Q: The target is thiamine biosynthesis protein ThiS from a Chloroflexota bacterium: MLMKIKVNGKTQSFDQSVSISDLINHIKLSNTSIAIALNGKIIHQNEYHNTKLKNMDSVEIVRPVGGG
The starting antibody Fv, numbered sequentially along each chain, is: VH: QVQLVQSGAEVKKPGASVKVSCKASGYTLGAQTYSWVRQAPGQGIEWMGWINYDLGWTNYAQKVQGRVTMTTDRSTSTAYMDLRSLRSDDTAVYYCARELLLSRNRSGKVQYEFVWGQGTTVTVSS VL: DVVMTQSPLSLPVTLGQPASISCRSSQSLLNSNGDSDLNWFQQRPGQSPRRLIYKASNRDSGVPDRFSGSGSGTDFTLKISRVEAEDVGFYYCMQDYDEAFTFGGGTKVEIK

The two are predicted to dock like this:
């Protein structure tokens, strides 16, 4: 069964559940200063490995504004 | 199975531009980040940049910053690398590549595969 | 940019014997998840590169188990436990820790 999620408004397909940690490693942002919201809720870095994505989840990934 | 099929060889004069295409065929899963590298004759591999389709973000190597533009077209599953103001030292084989996210193995670990295009020879000569 | 230094530049090997290639980075590649963002690629003569190892020690899908990676932080090693004729070619390390990826200079493996 394909799982579909939105990342910054664009749909991605997976053949199984992945964590937020898996996603950011796949897109090579694990060492980049970013902020992540899952369905409107901020997910902190220490929760990435325990946060599994589900079908129809919406993920927003941004660089922090005004930070250095 | 995913294959990356690149456009054919190009011969250009100094000052021209080249646009190399990279079409993904087969069933693809995961986020779509395309990396572009090049390899001059008899030389090692040089990274040129990446484009993350899902985020719309790019990052270009310093050496080509200002001369390169990377784009994608989701409707055709094609990534593009446009290199402008060509010089003779841009003569190289250009490759696109991406990492695929595969199914977890029996131990529950996510498996990955890195797929390369076949290469596109760009020759810049006066 | 992160500088990646490989040694040796040329490695003549004997079939059936082990081989070892070293890669050193100018800064730590250890990410916040505890993995080192170091990859090894093989390029056989006339072919596109092929990834062997990711995150320092994990084999890519379909890579034979005679290839292994080790190391963490700044010092990494690729080992071939028993060299086969098909292992001839160039080997490159590459870091994807920084957003600007960089490759080592390469190591040529050839049969004595």

A: All structures and outcomes here are computed predictions, untested by experiment.

Q: Suppose H:R104L were present, in the heavy chain. Would this become a poorer binder?

A: Yes, a poorer one is predicted. In CDR-H3, H:R104 hydrogen-bonds to Q16 (unprefixed residues are the target's). Leucine's side chain cannot hydrogen-bond, which may explain why the mutant has no reliable pose. The starting design remains the baseline.

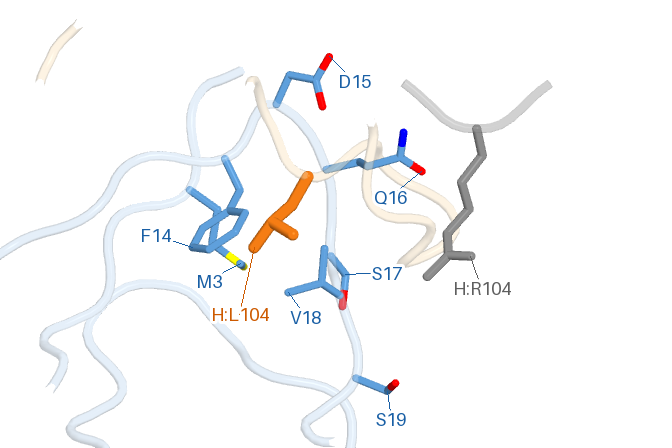
H:R104L overlaid on the earlier pose near Q16 and S17, with the old side chain gray, the new one orange and target residues blue. In every panel, a dashed line is a polar contact in that particular model; some don't hold up in repeat predictions, and the text doesn't count them.

Q: If the binder carried H:Y27R plus L:D37G and L:D96G in the light chain, would binding get stronger?

A: No, it is predicted to weaken. In the baseline, H:Y27 rests against target L2, L:D37 hydrogen-bonds to N31, and L:D96 forms a salt bridge with K28. Glycines offer no side chains for such bonds, but the mutant's placement is uncertain and no single mutation can be blamed.

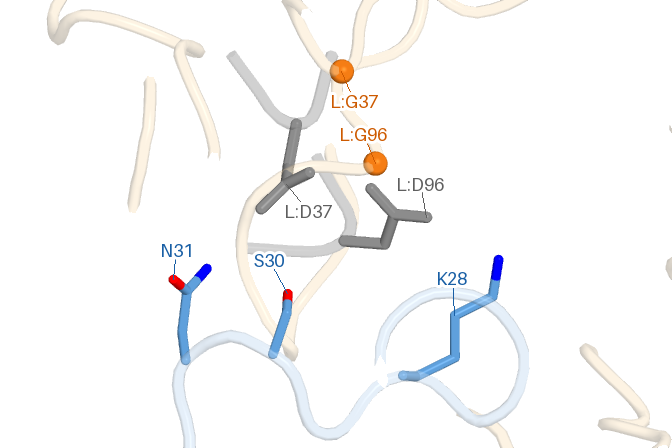
L:D37G and L:D96G beside K28, S30 and N31.

Q: Will H:T33E and H:N52Q let the binder engage the target more strongly?

A: No, less strongly, by prediction. The original residues, in CDR-H1 and CDR-H2, only graze I27. Longer polar side chains may suit that hydrophobic neighbor poorly, though no dependable pose emerges to show it.

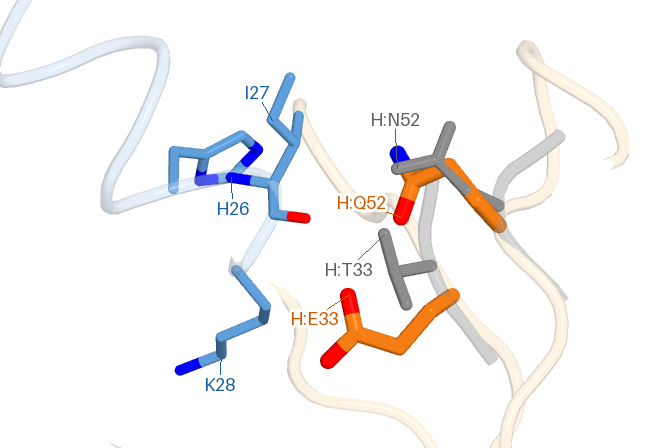
H:T33E and H:N52Q near H26, I27 and K28.

Q: Is binding lost with H:Q32L?

A: Yes, predicted binding declines. H:Q32 in CDR-H1 only brushes Q12, and the leucine mutant cannot be placed with confidence, so the contacts leave this unexplained.

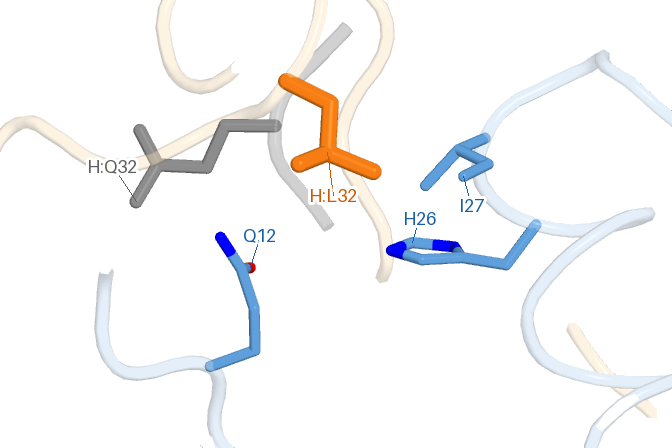
H:Q32L with Q12, H26 and I27.

Q: Suppose H:V110L and H:Q111V were present. Would this become a poorer binder?

A: No, a better one is predicted, and it becomes the baseline. In CDR-H3, H:V110 hardly reaches D22, whereas the longer leucine packs against it. Position 111 has no lasting contact either way. The added packing may help, though the mutations come together and hydrogen bonds to Q12 and D15 disappear elsewhere.

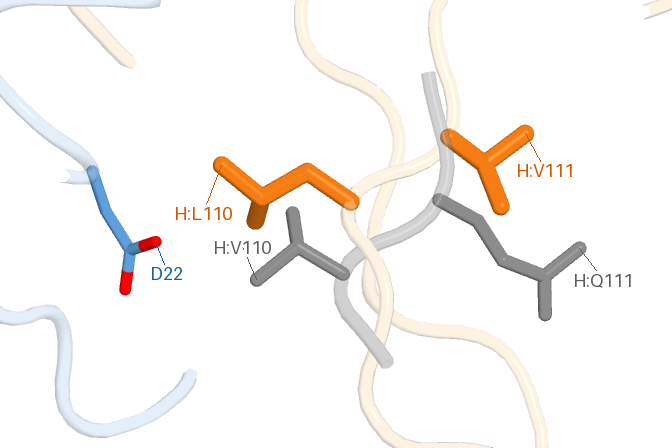
H:V110L and H:Q111V near D22.

Q: If the binder carried H:A31S, H:T33I and L:E99Q, would binding get stronger?

A: Yes, it is predicted to, and all three carry forward. H:S31 keeps alanine's backbone hydrogen bond to H26, drops the one to Q12, and packs against F14 instead of I27. H:I33 lies against H26 and I27, where threonine had no stable contact, plausibly giving this helix a hydrophobic partner. In CDR-L3, L:Q99 trades glutamate's salt bridge with R63 for packing on K28 and a hydrogen bond to its backbone. Their separate contributions are unknown.

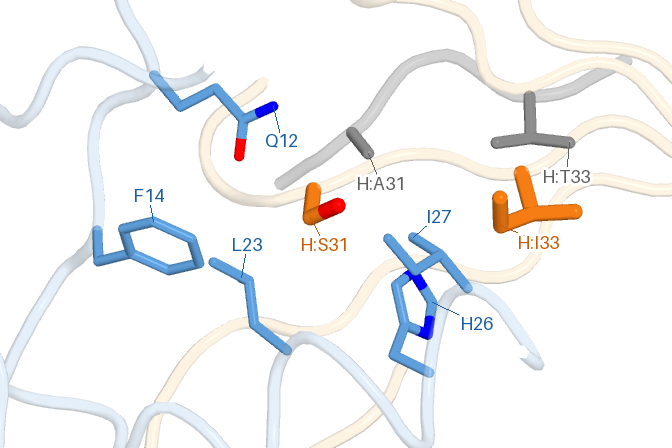
H:A31S and H:T33I beside F14, H26 and I27.

Q: Will H:W57E and L:D96Q let the binder engage more strongly?

A: No, far less strongly, according to the prediction. H:W57 in CDR-H2 covers L29, I61 and R63, while glutamate offers only a salt bridge to R63. L:D96 in CDR-L3 holds K28 by charge, packing and a backbone hydrogen bond, while neutral glutamine scarcely touches it. The new ion pair apparently cannot repay these losses.

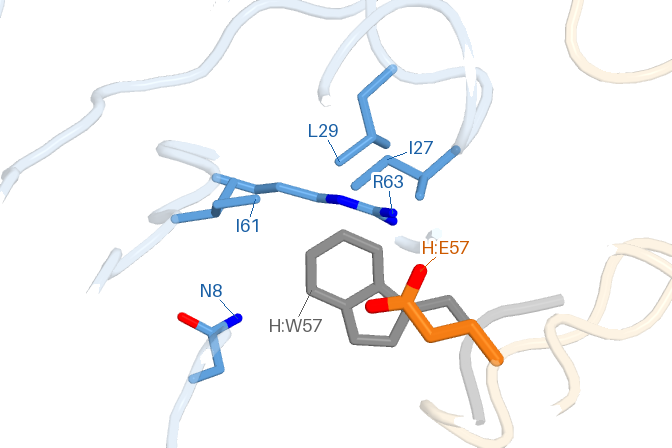
H:W57E facing L29, I61 and R63.

Q: Is binding lost with H:L100V, H:L101I and L:Y97E?

A: Yes, predicted binding declines sharply, leaving no trustworthy pose. H:L100 only skims H26, but H:L101 nestles against F14, D22 and H26, and L:Y97 both packs against and hydrogen-bonds to N31. Branching nearer the backbone may spoil the CDR-H3 fit, or the missing aromatic ring may matter.

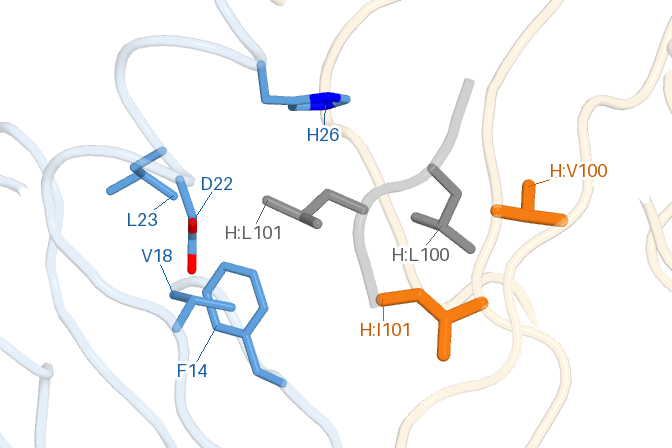
H:L101I and H:L100V overlaid on the earlier pose near F14, D22 and H26.

Q: Suppose H:N52I and H:L110Q were present. Would this become a poorer binder?

A: Yes, a poorer one is predicted. Isoleucine packs against I27, which asparagine only grazed, and glutamine exchanges leucine's packing on D22 for a hydrogen bond to Q16. Despite some gains elsewhere, H:G30 and H:S31 lose their backbone hydrogen bonds to S13 and H26, suggesting that CDR-H1 sits less well.

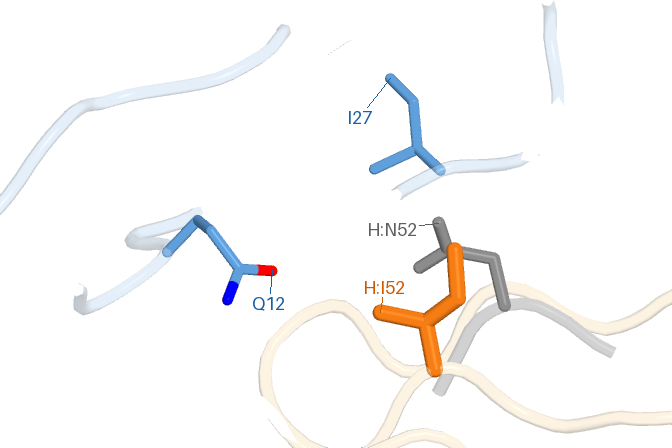
H:N52I beside Q12 and I27.

Q: If the binder carried H:R104P and L:D98G, would binding get stronger?

A: No, it is predicted to weaken greatly. In this baseline H:R104 forms a salt bridge with D22 and bonds backbone to backbone with S17. Proline, lacking both charge and a backbone NH, merely skims Q16, S17 and V18. Light position 98 has no lasting contact before or after, making proline the likelier cause.

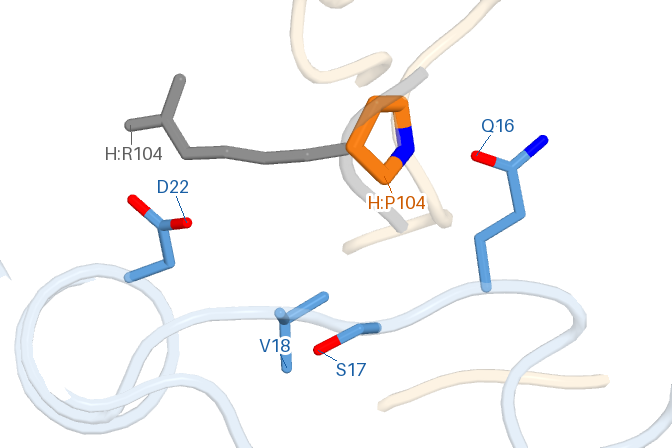
H:R104P near Q16, S17, V18 and D22.

Q: Will H:T58I, H:L100R, H:L101E and L:D96G let the binder engage more strongly?

A: No, the prediction is far less strongly, with no reliable placement. H:T58 and H:L100 only brush R63 and H26, respectively. More suspect are the charge replacing H:L101, beside hydrophobic F14 and acidic D22, and the removal of the L:D96 salt bridge to K28.

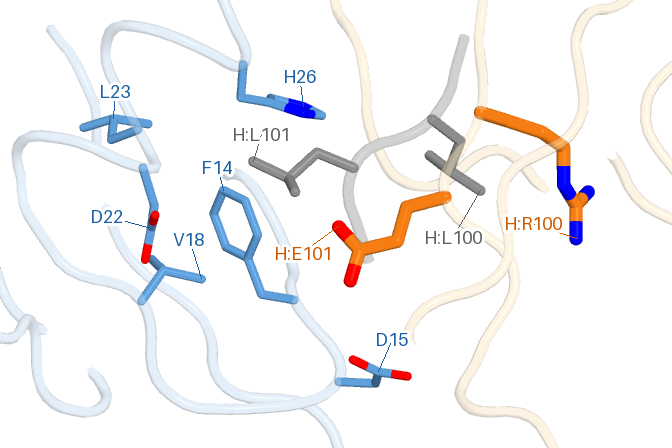
H:L101E and H:L100R near F14, D22 and H26.

Q: Is binding lost with H:L100S?

A: No, a large gain is predicted, making this the baseline. Serine, like leucine, hardly touches H26, so direct contact does not explain it. Nearby, H:L102 gains a backbone-to-backbone hydrogen bond with D15, while L:D96 loses its packing on K28. Perhaps the small polar residue lets CDR-H3 settle better.

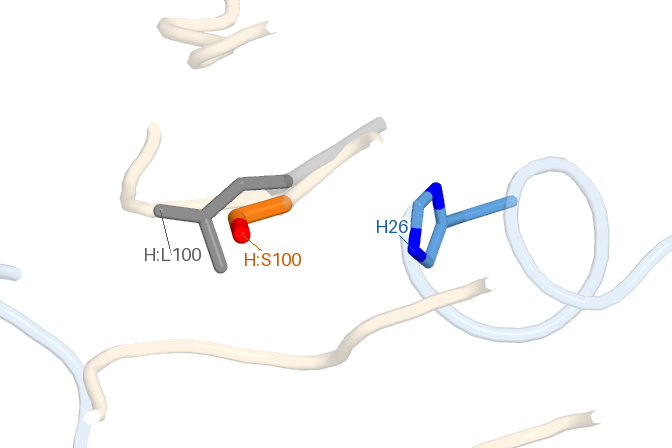
H:L100S next to H26.

Q: Suppose H:L55Y and H:R104K were present. Would this become a poorer binder?

A: Yes, a much poorer one is predicted. In CDR-H2, tyrosine keeps leucine's packing on V7 and K10, reaches N8, and hydrogen-bonds to Q12 and the V7 backbone. Lysine, though still positive, loses arginine's hold on S17 and D22, and CDR-H1 packing on F14 and H26 also slips. Charge alone seems insufficient at 104, although the bulkier tyrosine could share the blame.

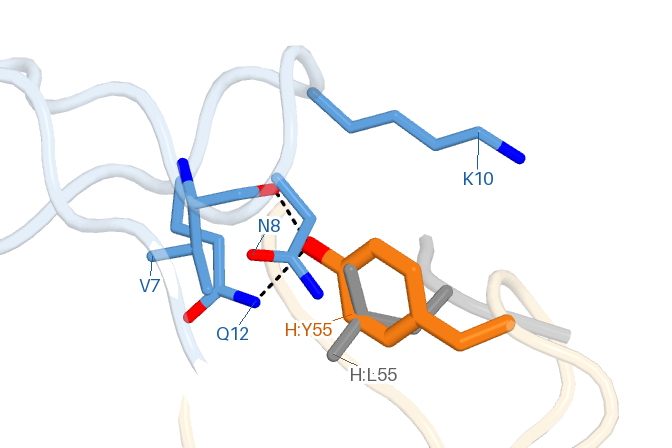
H:L55Y among V7, N8, K10 and Q12.

Q: If the binder carried H:N52S, H:W57A, L:N33A and L:D96L, would binding get stronger?

A: No, it is predicted to weaken greatly. Position 52 still only grazes I27. Alanine at 57 gives up tryptophan's broad packing and just brushes R63. L:N33A removes CDR-L1 hydrogen bonds to S21, D22 and H49, and L:L96 keeps the backbone bond to K28 without the salt bridge. These losses probably add up.

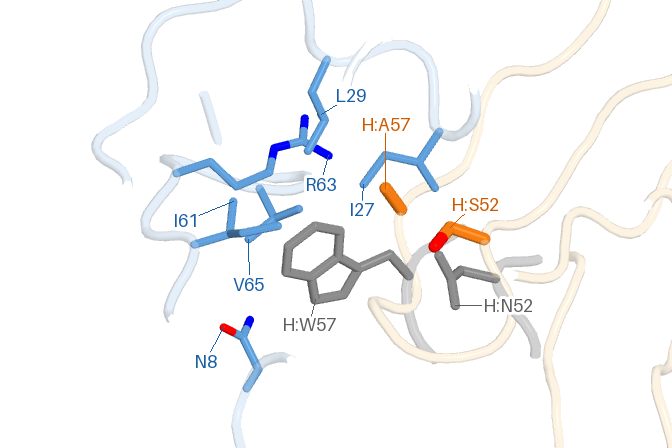
H:W57A and H:N52S near I27, L29, I61 and R63.

Q: Will H:S31F, H:L101F, L:N31F and L:S32R let the binder engage more strongly?

A: No, far less strongly in the prediction. H:S31 and H:L101 already fit against H26, while L:N31 packs against N25 and L:S32 hydrogen-bonds to it. Every replacement is larger, so crowding along the helix is plausible, but the pose is too uncertain to tell.

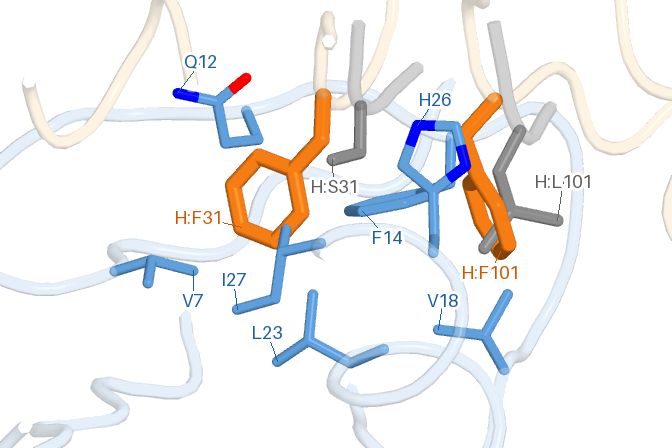
H:S31F and H:L101F around F14, L23 and H26.

Q: Is binding lost with H:Q32H, H:N52D, H:S103G and L:D35Y?

A: No, a gain is predicted, and all four are kept. Position 32 still skims H26, aspartate at 52 brushes Q12 as well as I27, and light position 35 makes no lasting contact. Glycine at 103 trades serine's packing on Q16 for faint contact with Q16, S17 and V18. L:D96 packs against K28 again, while some heavy-chain packing fades. The contacts offer no clear explanation.

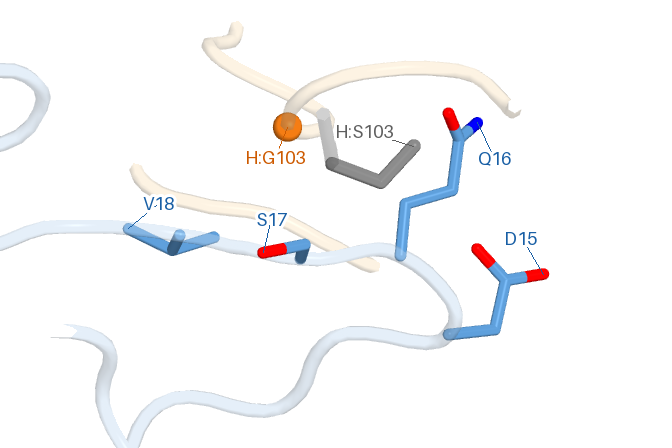
H:S103G beside D15, Q16, S17 and V18.

Q: Which design comes out best overall?

A: This last mutant, which has a confidently modelled interface and is predicted to bind far better than the start. It carries H:A31S, H:Q32H, H:T33I, H:N52D, H:L100S, H:S103G, H:V110L, H:Q111V, L:D35Y and L:E99Q.

Its sequence is: VH: QVQLVQSGAEVKKPGASVKVSCKASGYTLGSHIYSWVRQAPGQGIEWMGWIDYDLGWTNYAQKVQGRVTMTTDRSTSTAYMDLRSLRSDDTAVYYCARESLLGRNRSGKLVYEFVWGQGTTVTVSS VL: DVVMTQSPLSLPVTLGQPASISCRSSQSLLNSNGYSDLNWFQQRPGQSPRRLIYKASNRDSGVPDRFSGSGSGTDFTLKISRVEAEDVGFYYCMQDYDQAFTFGGGTKVEIK

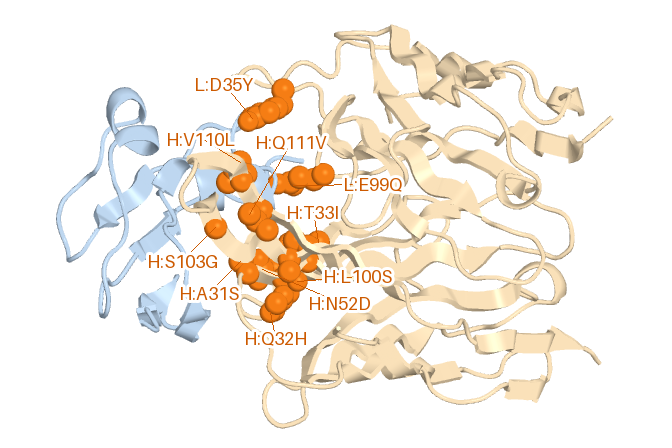
The final complex, with the target pale blue, the binder pale orange and side chains that differ from the start as orange spheres.

Q: What does this target want from a binder?

A: The predictions favor aliphatic side chains along the helix from D22 to I27, supplied by H:I33, H:L101 and H:L110, and a broad aromatic, H:W57, over L29, I61 and R63. They favor arginine at H:104 to pair with D22, and aspartate at L:96 to pair with K28, supported by L:Q99. L:Y97 meets N31, while small H:G30 and H:S31 make backbone hydrogen bonds to S13 and H26. Serine at H:100 is the only gain traced to a single mutation.

They disfavor replacing H:R104, even with lysine, as well as neutralizing L:D96, shrinking H:W57, altering H:L101 or adding bulky rings against the helix. Most of that evidence comes from combined mutations, so it is less certain for any one position.